Scientist: The surface in question on human Hikeshi is a stretch of strands and loops, where acidic side chains lie among nonpolar ones. The binder is a helical miniprotein of 119 residues.

The target sequence is: MFGCLVAGRLVQTAAQQVAEDKFVFDLPDYESINHVVVFMLGTIPFPEGMGGSVYFSYPDSNGMPVWQLLGFVTNGKPSAIFKISGLKSGEGSQHPFGAMNIVRTPSVAQIGISVELLDSMAQQTPVGNAAVSSVDSFTQFTQKMLDNFYNFASSFAVSQAQMTPSPSEMFIPANVVLKWYENFQRRLAQNPLFW

The starting binder is: TPYAKAMLLRWRAILYRKRGDLEKAIEKLEEALRLNPKDPYAYLSLGKIYKRKGELEKAKEAFERAIEINPDSPMAWWRLARLYEEEGDTEEALKELEEAYELAPENEEIKKELERLEK

Predicted structure:
């Protein structure tokens, strides 16, 4: 029920569930990534009083995971952009992913989402340089993200004659993607901080 | 979808469990399991709740069901090991903890617990 997007890459929408309340996305070639977007797909909201704490993990020089709290997603703020380029040598944060429920890939960074009580999230402090701090920088990143998402989703467009029934496959009509893209661009132009 | 509804019910059960309303948490998990009978995370949550209620046999059954559905999850094995250790059954606790260690060998907490129980 979450999405993860890196500019210039395919959108990830199939998080690995590693506990009843924890989800992970893999980020291969993480050293080339400057920003990551984490968002809710919008079909299943958090229960009232809950939200998601977002963590970044990368292997240290010994191949051991280092976890850092980036920030949060909530029903009121269902998407967030995180700067990770400055975190690749940073110090770890206190985190809930130290348990045995995560399959670790030593050469790959990860985004972890932990579903938590809002009251518990309010007591957590993200790493200080993860948030996007500039409206101009945010607007440019968001436009690049929207272009990437539109190009990605459009590459999977099929005509009705090309569709094959498959219980394991899902298709997105091209006009839905375009409508989403146009609506998101309009909202962004009206309020660059609506996210 | 039935799977989406089952996930929402499981998240609501997590909310009730964290607030201490264990009976509502069980109700929501049972509802979720009617929609998705092979959800190992729902059984893991039930096991945690039954342990907290002191219903240790129901807790064991729930963790064992979670393992049956997903034997590659170190959490269910670790939870079962912790339950046996609290009952004083060190030999069974070691057996379950060894399974958890094989699945997550870099977990220092599991390694320390395994070394402690082996003397």
């Amino acid at each position: 029920m979450f999405g993860c997007l890196v500019a210039g890459r395919l959108v990830q929408t199939a998080a690995q569930q590693v506990a009843e309340d924890k989800f992970v996305f893999d980020l291969p070639d993480y050293e080339s990534i400057n920003h990551v977007v984490v968002f809710m797909l919008g079909t299943i909201p958090f229960p009232e009083g809950m939200g998601g704490s977002v963590y970044f993990s990368y292997p240290d020089s010994n191949g051991m995971p280092v976890w850092q709290l980036l920030g949060f997603v909530t029903n009121g703020k269902p998407s967030a952009i995180f700067k990770i380029s400055g975190l690749k040598s940073g110090e770890g944060s206190q985190h809930p992913f130290g348990a045995m429920n995560i399959v670790r890939t030593p050469s790959v960074a990860q985004i972890g989402i932990s579903v938590e009580l809002l009251d518990s999230m309010a007591q957590q402090t993200p790493v200080g340089n993860a948030a996007v701090s500039s409206v101009d920088s945010f607007t440019q990143f968001t436009q690049k993200m929207l272009d990437n998402f539109y190009n990605f989703a459009s590459s999977f467009a099929v005509s009705q004659a090309q569709m094959t029934p498959s219980p394991s496959e899902m298709f997105i009509p091209a006009n839905v993607v375009l409508k989403w893209y146009e609506n998101f661009q309009r909202r962004l132009a009206q309020n660059p901080l609506f996210w | 979808t039935p799977y989406a509804k089952a996930m929402l019910l499981r998240w609501r059960a997590i909310l009730y469990r964290k607030r201490g309303d264990l009976e509502k948490a069980i109700e929501k998990l049972e509802e979720a399991l009617r929609l998705n009978p092979k959800d190992p995370y729902a059984y893991l949550s039930l096991g945690k709740i039954y342990k907290r209620k002191g219903e240790l046999e129901k807790a064991k059954e729930a963790f064992e069901r979670a393992i049956e559905i997903n034997p590659d999850s170190p959490m269910a094995w670790w939870r079962l090991a912790r339950l046996y250790e609290e009952e004083g059954d060190t030999e069974e606790a070691l057996k379950e903890l060894e399974e958890a260690y094989e699945l997550a060998p870099e977990n220092e907490e599991i390694k320390k617990e395994l070394e402690r129980l082996e003397k």

How should I read the outcomes?

Colleague: All structures and binding effects here are computed, and only experiments could confirm them. Each mutant is compared with the reference, the best design so far. That is initially the starting binder, which has no reliable predicted placement on Hikeshi.

Scientist: What do the binder substitutions M7D in helix 1 and Y41N in helix 3 do to predicted binding?

Colleague: Neither original residue has a contact we can trust, and the mutant is predicted to fare just as poorly. It finds no definite placement either, so it says little about these positions. The reference stays.

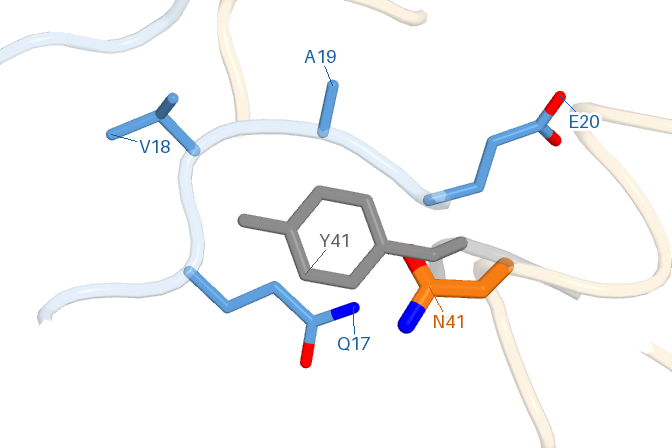
Y41N near target Q17, V18, A19 and E20, with the old side chain gray, the new one orange and target residues blue. In every panel, a dashed line is a polar contact in that particular model; the text follows the consensus of the predictions, so the two can differ.

Scientist: Does K18R in helix 1, together with N107M in a loop, compromise recognition of the target?

Colleague: K18 and N107 have no dependable partners to begin with, and predicted recognition remains equally poor. The binder still does not settle on the target, and neither substitution is kept.

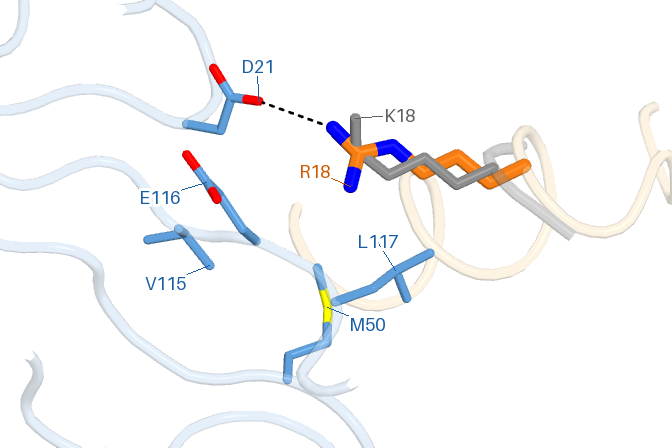
K18R near target D21, M50, V115, E116 and L117.

Scientist: Hypothetically, would M75L and W78Y, both in helix 5, make binding worse or better?

Colleague: M75 and W78 likewise have no assignable contacts. Binding is predicted to be far better, and this mutant becomes the reference. The binder now takes a defined position, with L75 against target A19 and M100, and Y78 against target A99. A compact leucine and a smaller aromatic ring may fit this nonpolar patch more closely, though the credit cannot be divided between them.

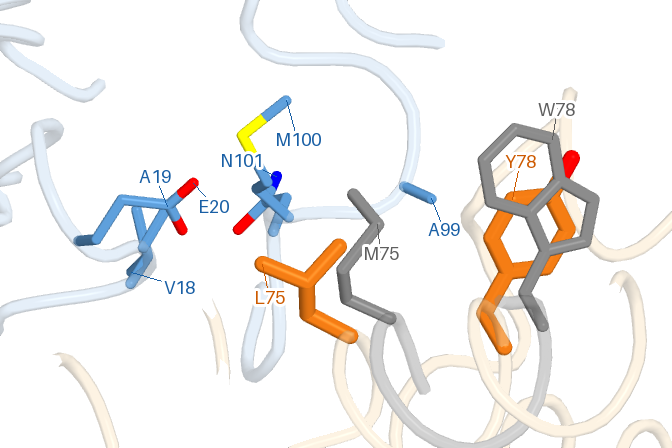
M75L and W78Y with target V18, A19, E20, A99, M100 and N101.

Scientist: What happens with W11Y and R12G in helix 1, plus E106Y in a loop?

Colleague: W11 nestles among target M1, F2, F23, F46, P47 and V115. R12 grazes target P47, and E106 grazes target R104 and P106. Predicted binding weakens, so the reference stands.

Y11 keeps target M1, F23 and P47 and adds I44, but loses F2, F46 and V115. G12 still skims target P47, while Y106 lies along target V103 through P106. Binder R79 also loses its salt bridge to target E20. Tyrosine probably fills the hydrophobic cluster less well than tryptophan, and glycine may loosen the helix, but neither effect is isolated.

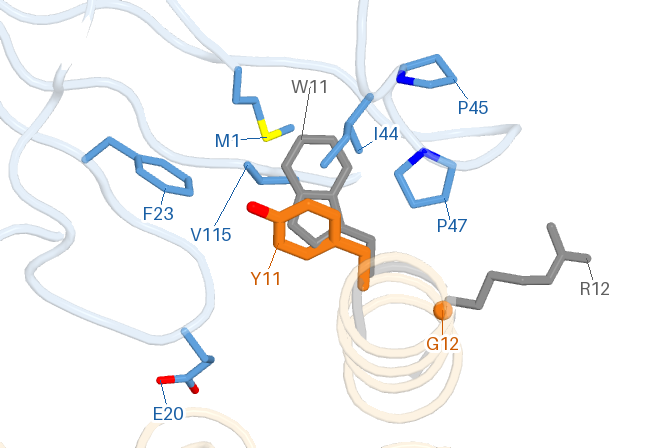
W11Y and R12G with target M1, E20, F23, I44, P45, P47 and V115.

Scientist: Is recognition compromised by S45N in helix 3 with E86R in helix 5?

Colleague: S45 only brushes target E20, and E86 has no lasting contact. Yes, predicted recognition suffers badly, and the mutant is dropped. It no longer has a reliable placement. Asparagine might crowd target E20, or the charge reversal might disturb the binder, but there are no contacts to decide from.

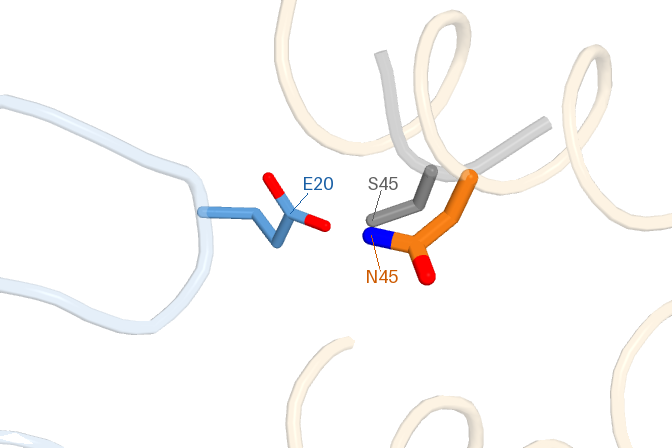
S45N beside target E20.

Scientist: Would A4V, K5R, L8F and L15M, all in helix 1, make a worse binder or a better one?

Colleague: A4 and K5 make no consistent contact, L8 grazes target P45, and L15 rests on target M50. The prediction is better, and all four pass into the new reference.

V4 now meets target I44, and M15 spans target P47 and M50. F8 only skims target I44, and R5 remains unengaged. Elsewhere, binder E109 settles against target G98. The added nonpolar packing at positions 4 and 15 plausibly helps, although no substitution is tested alone.

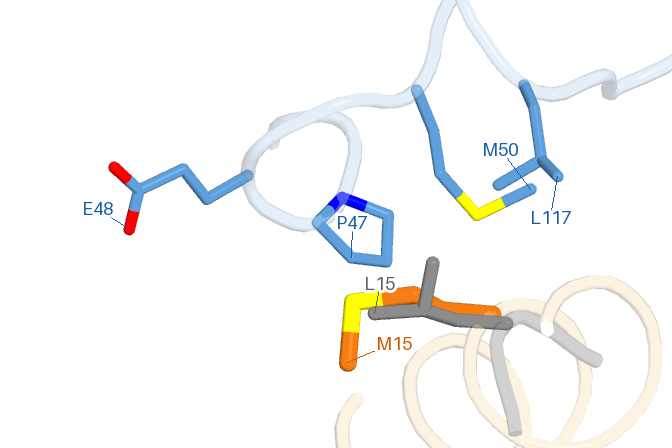
L15M with target P47, E48, M50 and L117.

Scientist: What does K48R in helix 3 do by itself?

Colleague: K48 forms a salt bridge with target E20. Nothing notable follows; predicted binding holds steady, and the reference keeps lysine. R48 makes the same bridge, suggesting that either positive side chain serves. Nearby contacts shift: binder R10 gains a hydrogen bond to the backbone of target E20, while binder R17 and K18 lose their bridges to target E20 and D21, respectively.

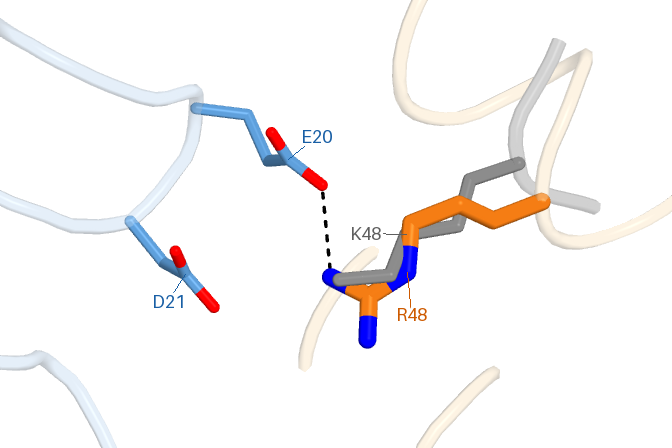
K48R with target E20 and D21.

Scientist: Do F8M and M15L in helix 1, with E108W in helix 7, impair recognition?

Colleague: F8 lightly touches target I44, M15 covers target P47 and M50, and E108 leans on target M64. No, predicted recognition is about the same, and the reference is unchanged.

M8 still grazes target I44, L15 retains only target M50, and W108 stays on target M64. Binder W11 loses target F2 and F46 but gains D21, and binder E106 gains a hydrogen bond to the backbone of target R104. Gains and losses may cancel, with no evident reward for the larger ring at 108.

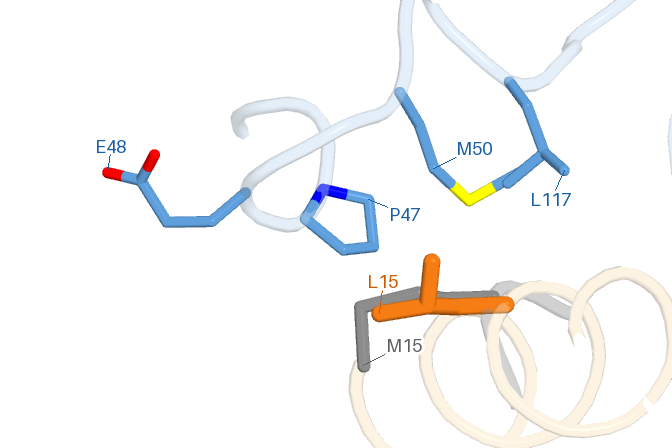
M15L with target P47, E48, M50 and L117.

Scientist: Suppose M15L, S45N and K48R are combined with E85K in helix 5. Worse or better?

Colleague: M15 lies on target P47 and M50, S45 brushes target E20, K48 pairs with that same glutamate, and E85 has no regular partner. Predicted binding is far worse, and nothing is carried forward. The binder loses its defined placement. Since M15L and K48R are tolerated in other mutants, suspicion falls on S45N, E85K or the combination.

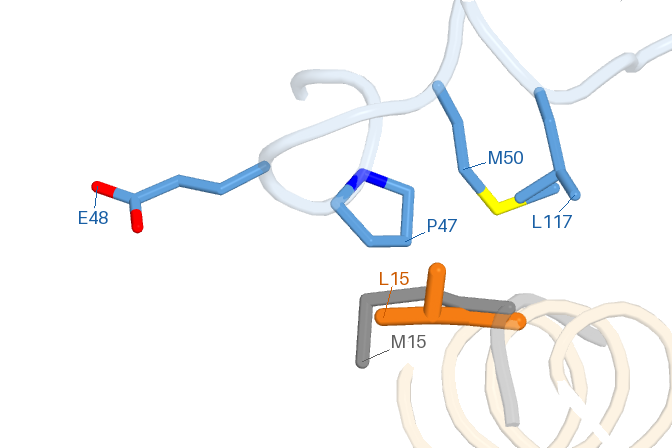
The M15L substitution near target P47, E48, M50 and L117.

Scientist: How does binding respond to Y3R and R10M in helix 1, with E55K in a loop?

Colleague: Y3 and E55 have no persistent contacts, while R10 just reaches target Q17 and E20. Predicted binding strengthens, making this the reference.

R3 and K55 stay unengaged, M10 only skims target E20, and packing is lost between binder M15 and target P47 and between binder K18 and target M50. The contacts do not explain the gain. A more positive overall charge might suit the acidic site, but that is conjecture.

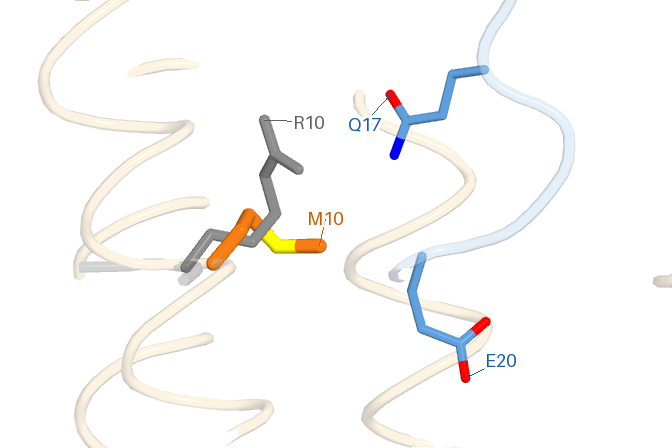
R10M with target Q17 and E20.

Scientist: Does recognition suffer when M15L and S45N are joined by K24E in helix 2?

Colleague: M15 now rests on target M50, S45 grazes target E20, and K24 has no stable contact. Yes, predicted recognition is much worse, so the reference stays.

The new side chains touch much what the old ones do. Elsewhere, binder R17 and K18 lose their salt bridges to target D21 and binder R12 loses its packing on target P47, while binder M7 gains target F23, and binder M10 and W11 engage target E20. Helix 1 may be sitting less favorably, though the responsible substitution is unclear.

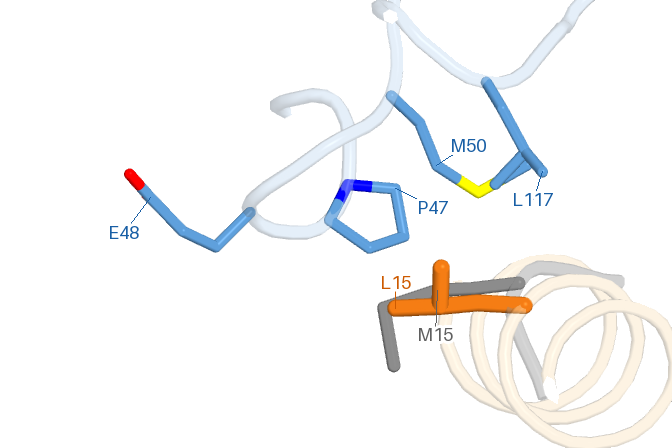
M15L shown against target P47, E48, M50 and L117.

Scientist: Would E109S alone, in helix 7, be worse or better?

Colleague: E109 sits against target G98. Binding is expected to be worse, and glutamate is retained. S109 makes only glancing contact with target G98 and A99. Despite some new contacts elsewhere, salt bridges disappear from binder R17 and K18 to target D21, and from binder R79 to target E20. Serine may be too short to brace this end of the interface.

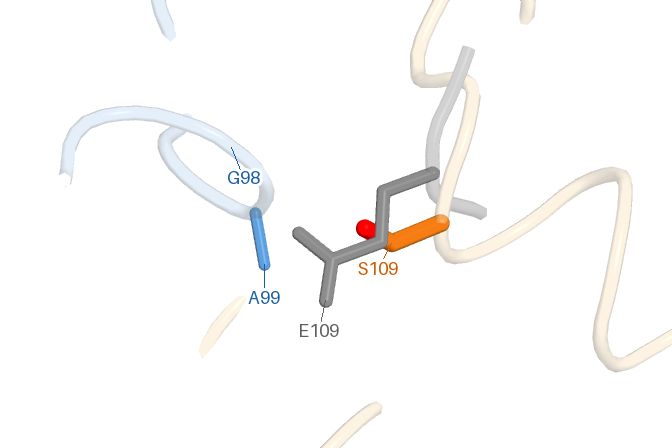
E109S with target G98 and A99.

Scientist: What does K24E do when paired with E87M in helix 5?

Colleague: Neither K24 nor E87 consistently touches Hikeshi. Predicted binding hardly moves, and the reference remains. The replacements are also unengaged, although binder E109 gains packing on target A99. These positions appear tolerant, so K24E alone is an unlikely cause of the earlier large drop.

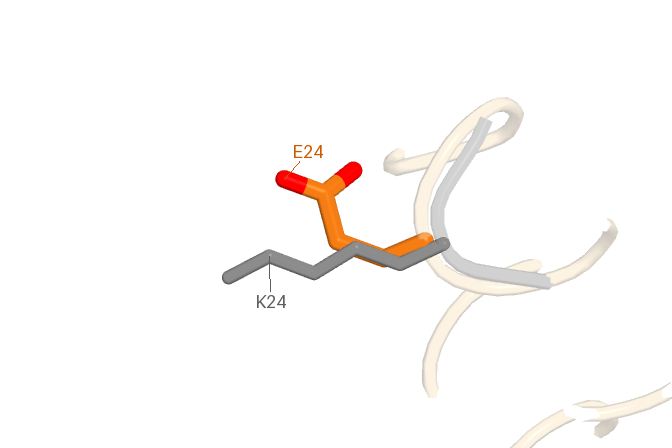
K24E, with no target residue near enough to be drawn.

Scientist: Do F8M, M15L and S45N together compromise recognition?

Colleague: F8 skims target I44 and P45, M15 contacts target M50, and S45 brushes target E20. No, predicted recognition is essentially unaffected, and the reference is kept.

M8 grazes target I44, L15 holds target M50, and N45 packs against target E20. Binder R17 and K18 lose their bridges to target D21, and binder R19 loses target L117. So neither N45 nor losing those bridges always brings a penalty. Asparagine's effect probably depends on the accompanying substitutions, in a way the contacts leave unexplained.

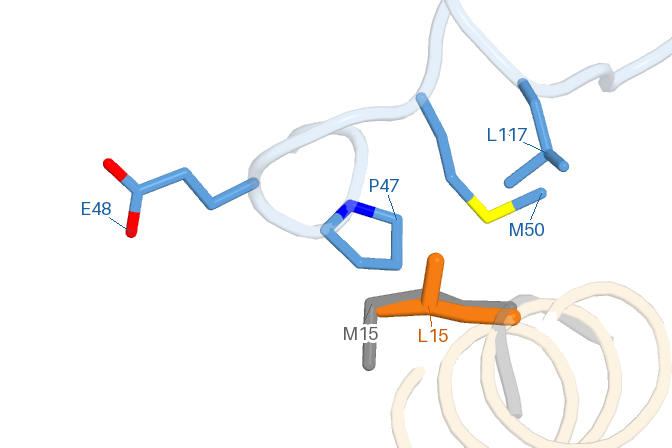
M15L alongside target P47, E48, M50 and L117.

Scientist: Which design comes out best overall?

Colleague: The one carrying Y3R, A4V, K5R, L8F, R10M, L15M, E55K, M75L and W78Y. It is predicted to bind far better than the start, with moderate confidence in the modelled interface.

Its sequence is: TPRVRAMFLMWRAIMYRKRGDLEKAIEKLEEALRLNPKDPYAYLSLGKIYKRKGKLEKAKEAFERAIEINPDSPLAWYRLARLYEEEGDTEEALKELEEAYELAPENEEIKKELERLEK

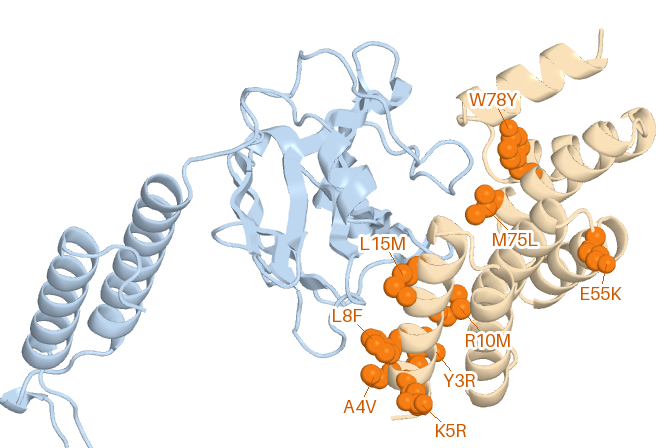
The whole final complex, with the target pale blue, the binder pale orange and side chains that differ from the start as orange spheres.

Scientist: What does Hikeshi want from a binder, then?

Colleague: The predictions favor nonpolar packing in two regions, plus positive charge facing the acidic loop. Binder L75 and Y78, the pair that first yields a defined placement, cover target A19, A99 and M100. Binder W11 supplies a large aromatic ring to the cluster around target F2, F23, F46 and V115, with nonpolar V4 and M7 on target I44 and M15 on target M50.

Binder R17, K18, K48 and R79 complement target E20 and D21, and either lysine or arginine serves at 48. Binder Y41 hydrogen-bonds to the backbone of target Q17, and binder N107 to that of target G98 and M100, though neither is varied in a well-placed design.

The predictions argue against shortening E109 to serine and against the combination of W11Y, R12G and E106Y. They also make serine the safer choice at 45, since asparagine, although tolerated in one mutant, is present in every large loss.